# Computational notebook: a nanobody against a SufE family protein

The target is a SufE family protein from *Sessilibacter corallicola*, possibly one domain of it.

Target sequence: MKAESQFFDMSAVDINQLHQAKGWQQKYKLLLRWGKLIQPDCAIRIDDFKLNACEANTWVKCTKLLENSDPILTIRFDSESSVVKGLGILILYHCHEKSFEAVRDFDLDGLMTDLQLTSHLSPSRVNGFLSLWTAVKSFCKHH

Starting nanobody, the first parent sequence, numbered sequentially along the chain: QVQLQESGGGLVQPGGSLRLSCAASGTSARLYNGGWYRQAPGKERELVASIYNSRSIYYAESVEGRFTISRDNVKNTLYLQMNSLKPEDTAMYYCRDFYRSSWGQGTQVTVSS

Predicted structure:
Amino acid sequence: MKAESQFFDMSAVDINQLHQAKGWQQKYKLLLRWGKLIQPDCAIRIDDFKLNACEANTWVKCTKLLENSDPILTIRFDSESSVVKGLGILILYHCHEKSFEAVRDFDLDGLMTDLQLTSHLSPSRVNGFLSLWTAVKSFCKHH
Amino acid sequence: QVQLQESGGGLVQPGGSLRLSCAASGTSARLYNGGWYRQAPGKERELVASIYNSRSIYYAESVEGRFTISRDNVKNTLYLQMNSLKPEDTAMYYCRDFYRSSWGQGTQVTVSS
Repeated sequence: MKAESQFFDMSAVDINQLHQAKGWQQKYKLLLRWGKLIQPDCAIRIDDFKLNACEANTWVKCTKLLENSDPILTIRFDSESSVVKGLGILILYHCHEKSFEAVRDFDLDGLMTDLQLTSHLSPSRVNGFLSLWTAVKSFCKHH
Repeated sequence: QVQLQESGGGLVQPGGSLRLSCAASGTSARLYNGGWYRQAPGKERELVASIYNSRSIYYAESVEGRFTISRDNVKNTLYLQMNSLKPEDTAMYYCRDFYRSSWGQGTQVTVSS
């Protein structure tokens, strides 16, 4: 018997709902709800995967998988912050199990601007979340 | 390096129809998720319709039932079918690629007798 997959069911995530939401409170409520889909992943809670620039303890492990010679990104992600988990859904939805080309095409900063998500976050929360995005981009650049 | 080009705007009488197209071109021309915005003179740009994957479609209340958004994955083209047009639909219409956060240059729609 093979072990069960660690992948999340993203079918409950609908980014269009963020575009429709009438205010930041509704947007964060959606993100926090979706963040609960990210189950604790104790196997990656080690210093090798820890994001040093993130105030909350946050871990990310990126892996390259080759499908017909096309590099595919897989992401394991965990955080002790519900807010970081919620924002991390934006990265997982657009990048997890996507080709390196698709990941390079994705503009997270533009999406955050469109959704007006940063206006109610402290600079340290924004920078911490963006350190996750920086790690993902760096992985795709160097591997 | 994606470029978005809108077409299909013009002058139409109230009750008429127009079909807007937004074609993606460039090295990575695939359209993933997209939407149509409009901006009337003196007003802020507003989201009119959007499509995420093949499963999620949104319409602003002011256009629901009259406008239909669709995507042709072979042609990498986003469409907006606009029926029963009203003078208040007059605006510059912009295509947006949500994945790359790209904007087109816009196409003018004018509804006037």

All structures and binding outcomes below are computed predictions; nothing here has been measured.

## Candidate 1: R to N at position 100

Upon R to N at position 100, the complex with the target is predicted to form far less readily. In the parent sequence, R100 sits in CDR3, where it lies against the target's D105 and forms a salt bridge with it. With N100 the model finds no placement it can trust, so no new contacts can be read. A likely reason is that asparagine is uncharged and cannot replace the salt bridge. The parent sequence stays as it was.

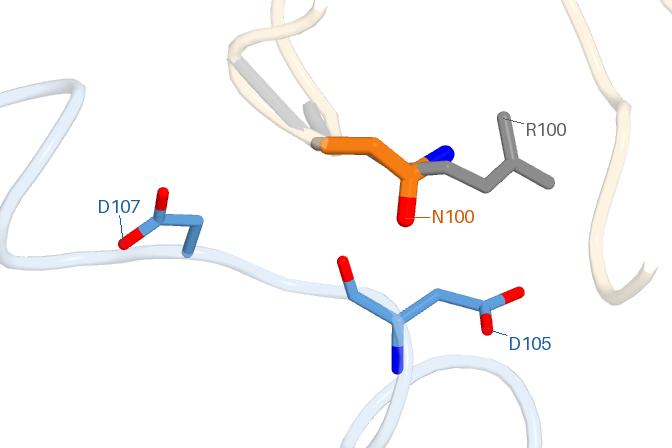
Close-up of R to N at position 100 near target residues D105 and D107, with the old side chain gray, the new one orange, the target blue, and the variant laid onto the earlier design's pose. Only one of the repeated predictions is pictured each time, with dashes for its possible hydrogen bonds; some don't hold up in repeat predictions, and the text doesn't count them.

## Candidate 2: N to R at position 53

Versus the parent sequence, the variant with N to R at position 53 is probably a much weaker binder. N53, in CDR2, hydrogen-bonds to the target's Y93. The arginine variant gives no reliable pose, so the fate of that bond is unknown. Arginine is much longer than asparagine and carries a charge, and it may simply not fit where N53 sat. The mutation is dropped.

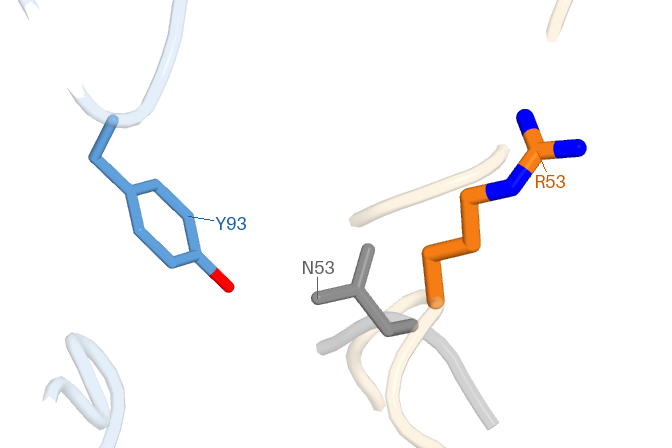
Close-up of N to R at position 53 near target residue Y93, with the variant laid onto the earlier design's pose.

## Candidate 3: Y to G at position 58

Should Y58 in CDR2 become G, recognition of the target is predicted to improve. Y58 rests its ring on the target's Q20. G58 has no side chain and only grazes N16 and Q20, while the binder's S50 gains a hydrogen bond to Q20. Perhaps removing the bulky ring gives its neighbors room to settle. G58 is carried forward into the new parent sequence.

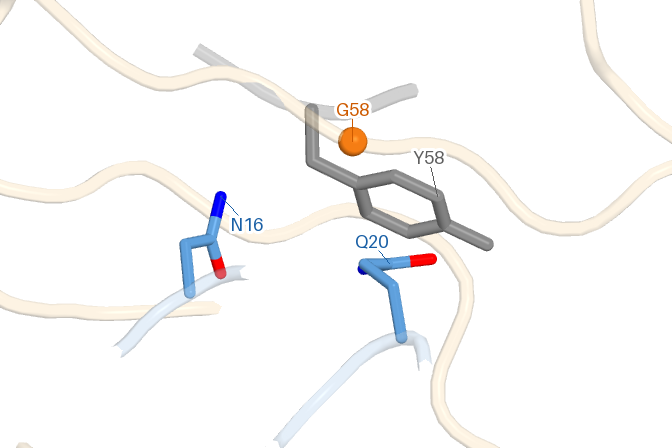
Close-up of Y to G at position 58 near target residues N16 and Q20.

## Candidate 4: Y to F at position 52

In the presence of Y to F at position 52, modelled binding to the target appears diminished. Y52, in CDR2, packs against the target's I15, N16, H19 and Y93 and hydrogen-bonds to H19. F52 still covers I15, N16 and H19, but loses the hydrogen bond and the contact with Y93. Phenylalanine has no hydroxyl, which probably accounts for part of the loss. Farther off, the binder also loses a backbone hydrogen bond from S50 to N16, a salt bridge from E61 to K22, and packing of F98 on D114. Y52 stays.

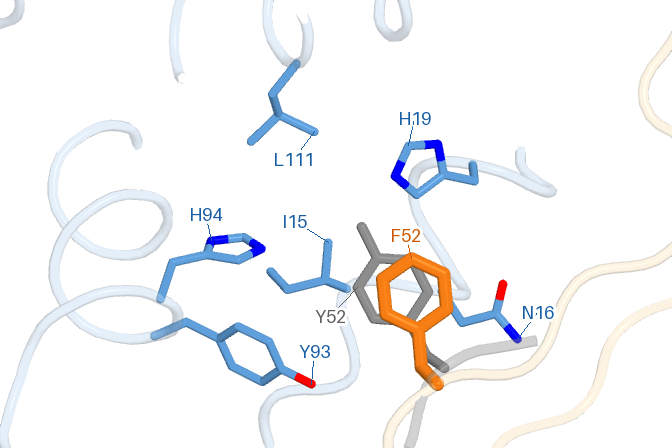
Close-up of Y to F at position 52 near target residues I15, N16, H19, Y93, H94 and L111.

## Candidate 5: N to T at position 33 with S to W at position 101

Predicted binding affinity following N to T at position 33 and S to W at position 101 turns out higher. N33, in CDR1, only brushes the target's H94, and T33 has no steady contact. In CDR3, S101 packs on and hydrogen-bonds to D107, whereas W101 spreads over G110, L111 and D114. The binder's R30 gains a salt bridge with E101, and Y32 gains contacts with A102 and D105. In exchange, S50 loses hydrogen bonds to N16 and Q20, and E61 its salt bridge with K22. Tryptophan's broad surface may help, but the pair arrived together and the credit cannot yet be divided. Both mutations enter the parent sequence.

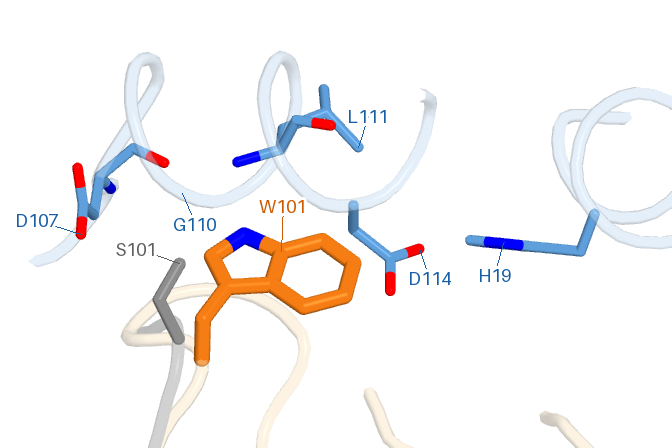
Close-up of S to W at position 101 near target residues H19, D107, G110, L111 and D114.

## Candidate 6: Y to F at position 52 with R to Y at position 96

Upon Y to F at position 52 and R to Y at position 96, the complex is predicted to form far less readily. Y52 packs on the target's I15, N16, H19 and Y93 and hydrogen-bonds to H19; R96, in CDR3, forms a salt bridge with D114. Neither new residue has a dependable pose. Tyrosine cannot supply the positive charge that faced D114, a plausible cost, though the two changes are not separated here. Both are dropped.

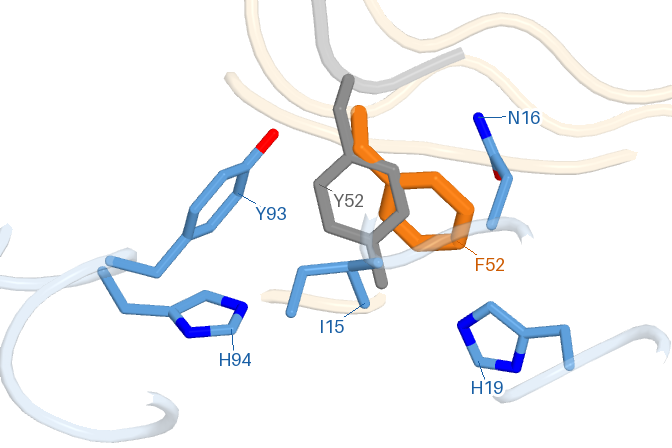
Close-up of Y to F at position 52 near target residues I15, N16, H19, Y93 and H94, with the variant laid onto the earlier design's pose.

## Candidate 7: W to S at position 101

Versus the parent sequence, the variant with W to S at position 101 is probably the weaker binder. W101 covers the target's G110, L111 and D114; S101 returns to packing on and hydrogen-bonding to D107. S50 regains its hydrogen bond to Q20, and Y99 gains contacts with A102 and D105, while Y32 no longer packs on D105. Because T33 is kept, this comparison isolates position 101 and suggests that the large aromatic surface contributes to the predicted gain. W101 stays.

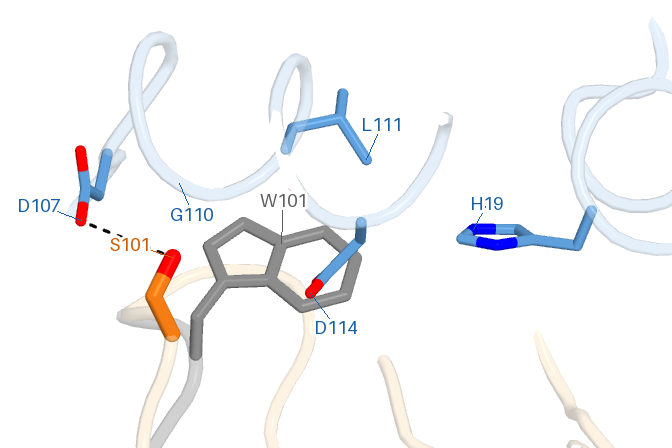
Close-up of W to S at position 101 near target residues H19, D107, G110, L111 and D114.

## Candidate 8: A to S at position 29

Should A29 in CDR1 become S, recognition of the target is predicted to continue essentially unaltered. Neither A29 nor S29 has a steady contact with the target, so a small added hydroxyl has little there to act on. The parent sequence keeps A29.

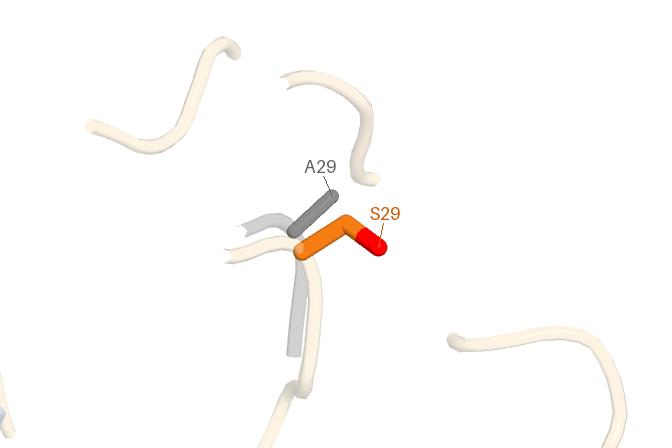
Close-up of A to S at position 29, with no target residue close enough to be drawn.

## Candidate 9: T to A at position 33

In the presence of T to A at position 33, modelled binding to the target appears greatly enhanced. Neither T33 nor A33 holds a steady contact with the target. The changes lie elsewhere: the binder's L47 now packs on Q20, and Y52 packs on and hydrogen-bonds to H94. Y52 gives up its packing on N16, and S56 its hydrogen bond to D14. These shifts do not clearly explain so large an effect. A33 is carried forward, alongside G58 and W101.

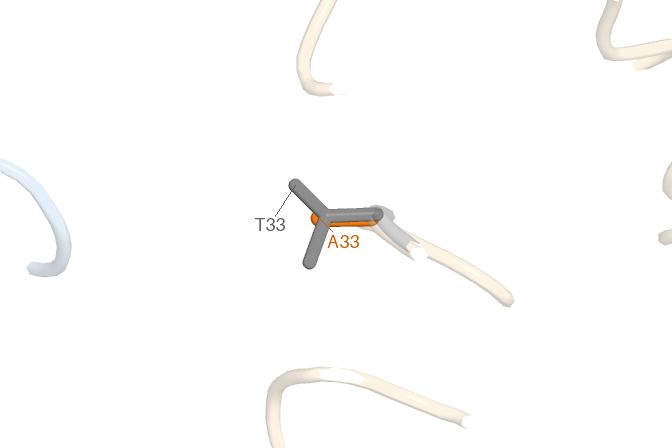
Close-up of T to A at position 33, with no target residue close enough to be drawn.

## Candidate 10: Y to D at position 99

Predicted binding affinity following Y to D at position 99 turns out far lower. Y99, in CDR3, packs on the target's H94, A102 and F106, its side chain hydrogen-bonds to the backbone of H94, and its own backbone bonds to that of D107. D99 has no trustworthy pose. Aspartate lacks the aromatic ring and brings a negative charge close to the target's acidic residues, a probable mismatch. Y99 stays.

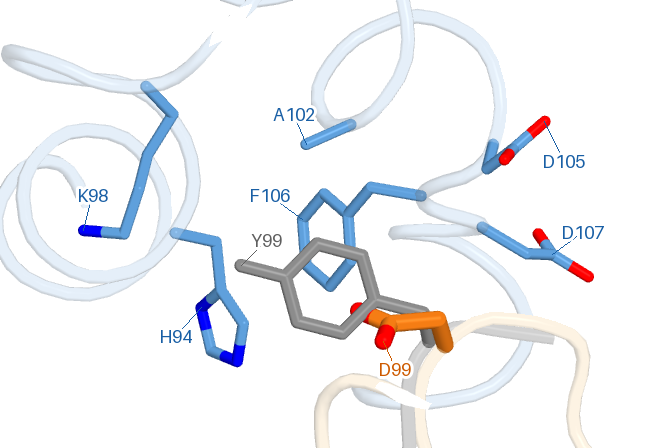
Close-up of Y to D at position 99 near target residues H94, K98, A102, D105, F106 and D107.

## Candidate 11: F to V at position 98

Upon F to V at position 98, the complex is predicted to form far less readily. F98, in CDR3, packs on the target's H19, while V98 has no steady contact, probably because it is smaller and lacks a ring. Y52 also leaves H19, S28 loses a hydrogen bond to D105, and S56 its backbone hydrogen bond to N16. New packing of Y32 on E101 and W101 on D107 does not make up for this. F98 stays.

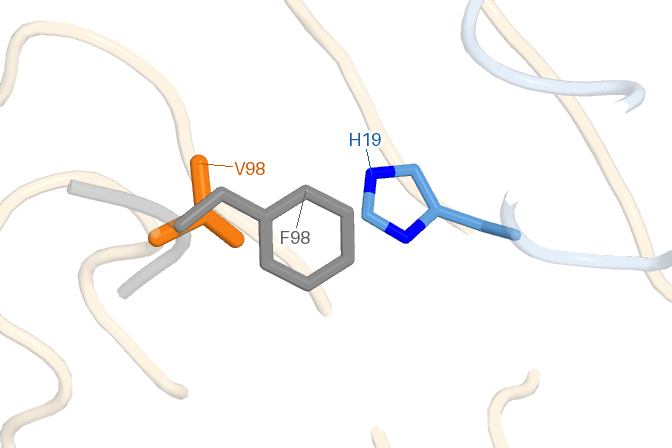
Close-up of F to V at position 98 near target residue H19.

## Candidate 12: Y to R at position 52

Versus the parent sequence, the variant with Y to R at position 52 is probably a much weaker binder. Y52 packs on the target's I15, H19, Y93 and H94 and hydrogen-bonds to both histidines. R52 keeps only Y93, packing on it and hydrogen-bonding to its backbone. It also puts a positive charge near the target's K98, which likely repels it. Nearby, L47 trades H19 and Q20 for N16. Y52 stays.

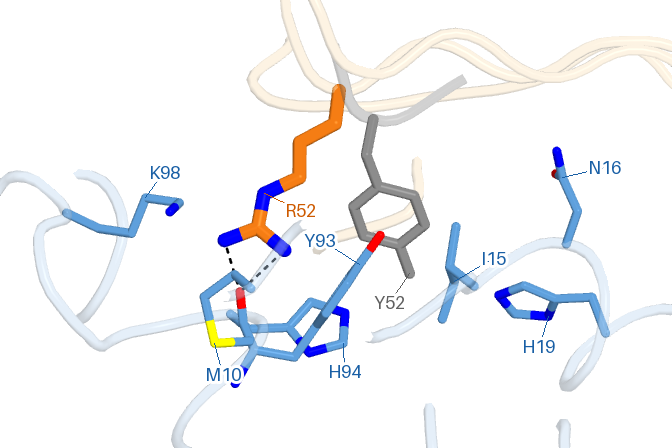
Close-up of Y to R at position 52 near target residues M10, I15, N16, H19, Y93, H94 and K98.

## Candidate 13: W to S at position 101

Should W101 become S in the present parent sequence, which now has A33, recognition of the target is predicted to deteriorate. W101 packs on the target's H19, G110, L111 and D114. S101 touches G110 and hydrogen-bonds to the backbone of L111, and S56 loses its backbone hydrogen bond to N16. Serine is probably too small to cover the same surface. W101 stays.

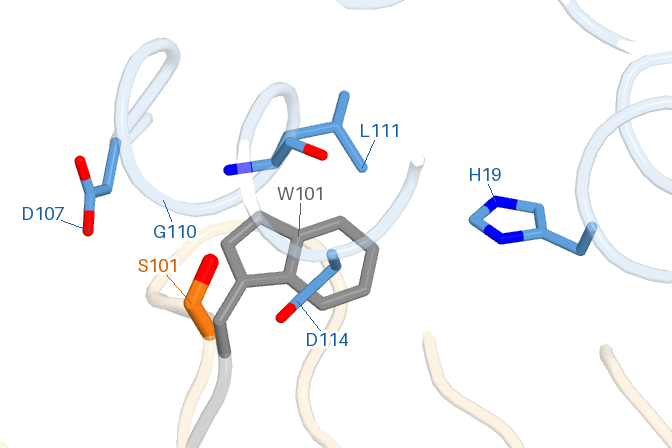
Close-up of W to S at position 101 near target residues H19, D107, G110, L111 and D114.

## Candidate 14: S to R at position 50 with I to N at position 57

In the presence of S to R at position 50 and I to N at position 57, modelled binding appears greatly diminished. Both sit in CDR2. S50 hydrogen-bonds to the target's N16, and R50 keeps that bond and adds packing. I57 grazes N16; N57 has no steady contact. Meanwhile L47 leaves Q20, Y52 leaves H19, and S56 loses its backbone bond to N16. The bulkier arginine may disturb these neighbors, but the pair cannot be separated. Both mutations are dropped.

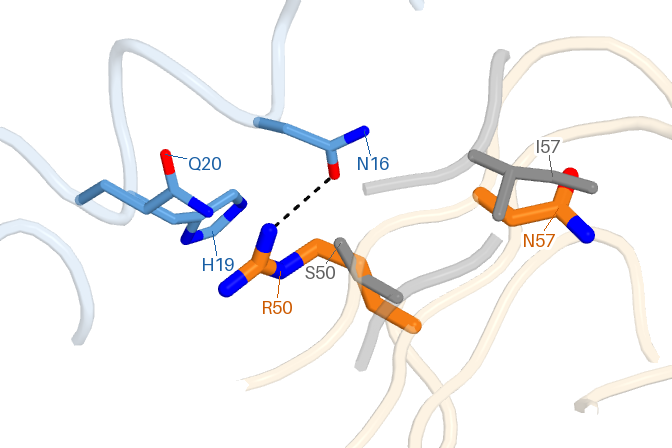
Close-up of S to R at position 50 and I to N at position 57 near target residues N16, H19 and Q20.

## Candidate 15: S to H at position 28

Predicted binding affinity following S to H at position 28 turns out about unchanged. S28, in CDR1, hydrogen-bonds to the target's E101 and D105, whereas H28 only grazes D105. W101 gains packing on D107. The hydrogen bonds from S28 therefore seem to matter little, or to be offset elsewhere. The parent sequence keeps S28.

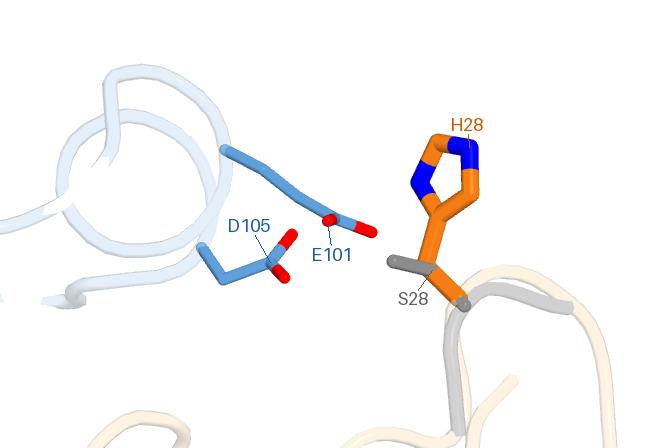
Close-up of S to H at position 28 near target residues E101 and D105.

## Candidate 16: F to N at position 98

Upon F to N at position 98, the complex is predicted to form far less readily. F98 packs on the target's H19; N98 has no steady contact, and its small polar side chain is probably a poor substitute for an aromatic ring. L47 also loses H19 and Q20, and Y52 its hydrogen bond to H94. A new backbone hydrogen bond from Y59 to Q20 and packing of W101 on D107 do not compensate. F98 stays.

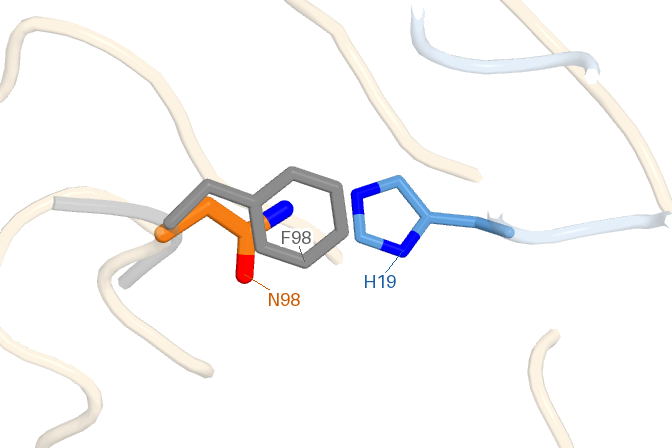
Close-up of F to N at position 98 near target residue H19.

## Candidate 17: S to G at position 28 with Y to A at position 59

Versus the parent sequence, the variant with S to G at position 28 and Y to A at position 59 is probably a much weaker binder. G28 loses the hydrogen bonds to the target's E101 and D105. In CDR2, Y59 grazes Q20 and A59 grazes N16. L47 and Y52 both leave H19, and S56 loses its backbone bond to N16, despite new packing of Y32 on E101 and W101 on D107. Histidine at 28 cost little, so losing the S28 bonds may not be the whole story, but nothing here isolates Y59. Both mutations are dropped.

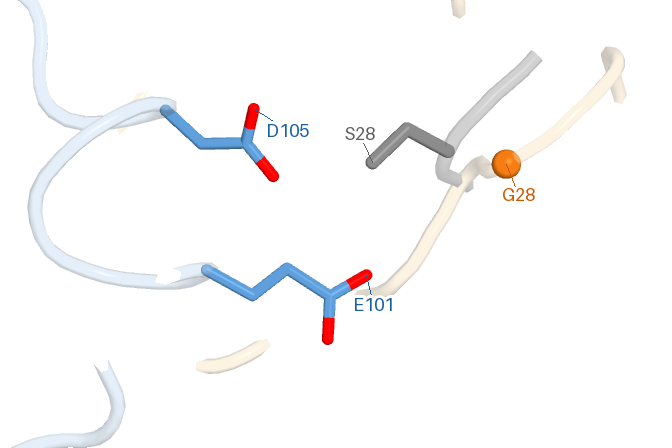
Close-up of S to G at position 28 near target residues E101 and D105.

## The best design

The overall best is the parent sequence set at candidate 9. It differs from the start by N to A at position 33, Y to G at position 58 and S to W at position 101, and is predicted to bind far better.

Final sequence: QVQLQESGGGLVQPGGSLRLSCAASGTSARLYAGGWYRQAPGKERELVASIYNSRSIGYAESVEGRFTISRDNVKNTLYLQMNSLKPEDTAMYYCRDFYRWSWGQGTQVTVSS

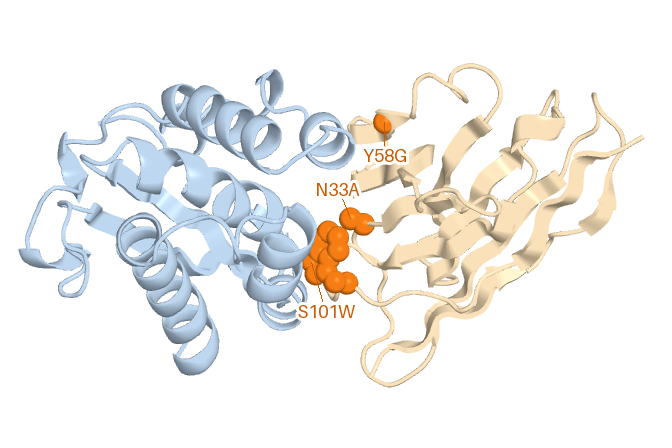
The whole final complex, with the target pale blue, the binder pale orange, and the side chains that differ from the start shown as orange spheres.

## What this target wants from a binder

The predictions favor aromatic side chains around the target's H19. Position 98 needs phenylalanine, since valine and asparagine both lose the contact. Position 52 needs tyrosine, with both its ring and its hydroxyl: phenylalanine is weaker and arginine much worse. Position 101 favors tryptophan over serine, in two different parent sequences. Position 99 favors tyrosine and should not become aspartate.

The target's acidic residues call for positive charge. R100 faces D105, and asparagine there is strongly disfavored. R96 faces D114 and R30 faces E101, but R96 was changed only alongside Y52, and R30 never was, so their value is inferred from contacts.

Some positions favor less bulk. Glycine beats tyrosine at 58, and alanine beats threonine at 33, for reasons the contacts leave open. N53 is best not replaced by arginine. S28 tolerates histidine, and A29 tolerates serine. Positions 50, 57 and 59 call for caution, because each was changed only as part of a pair.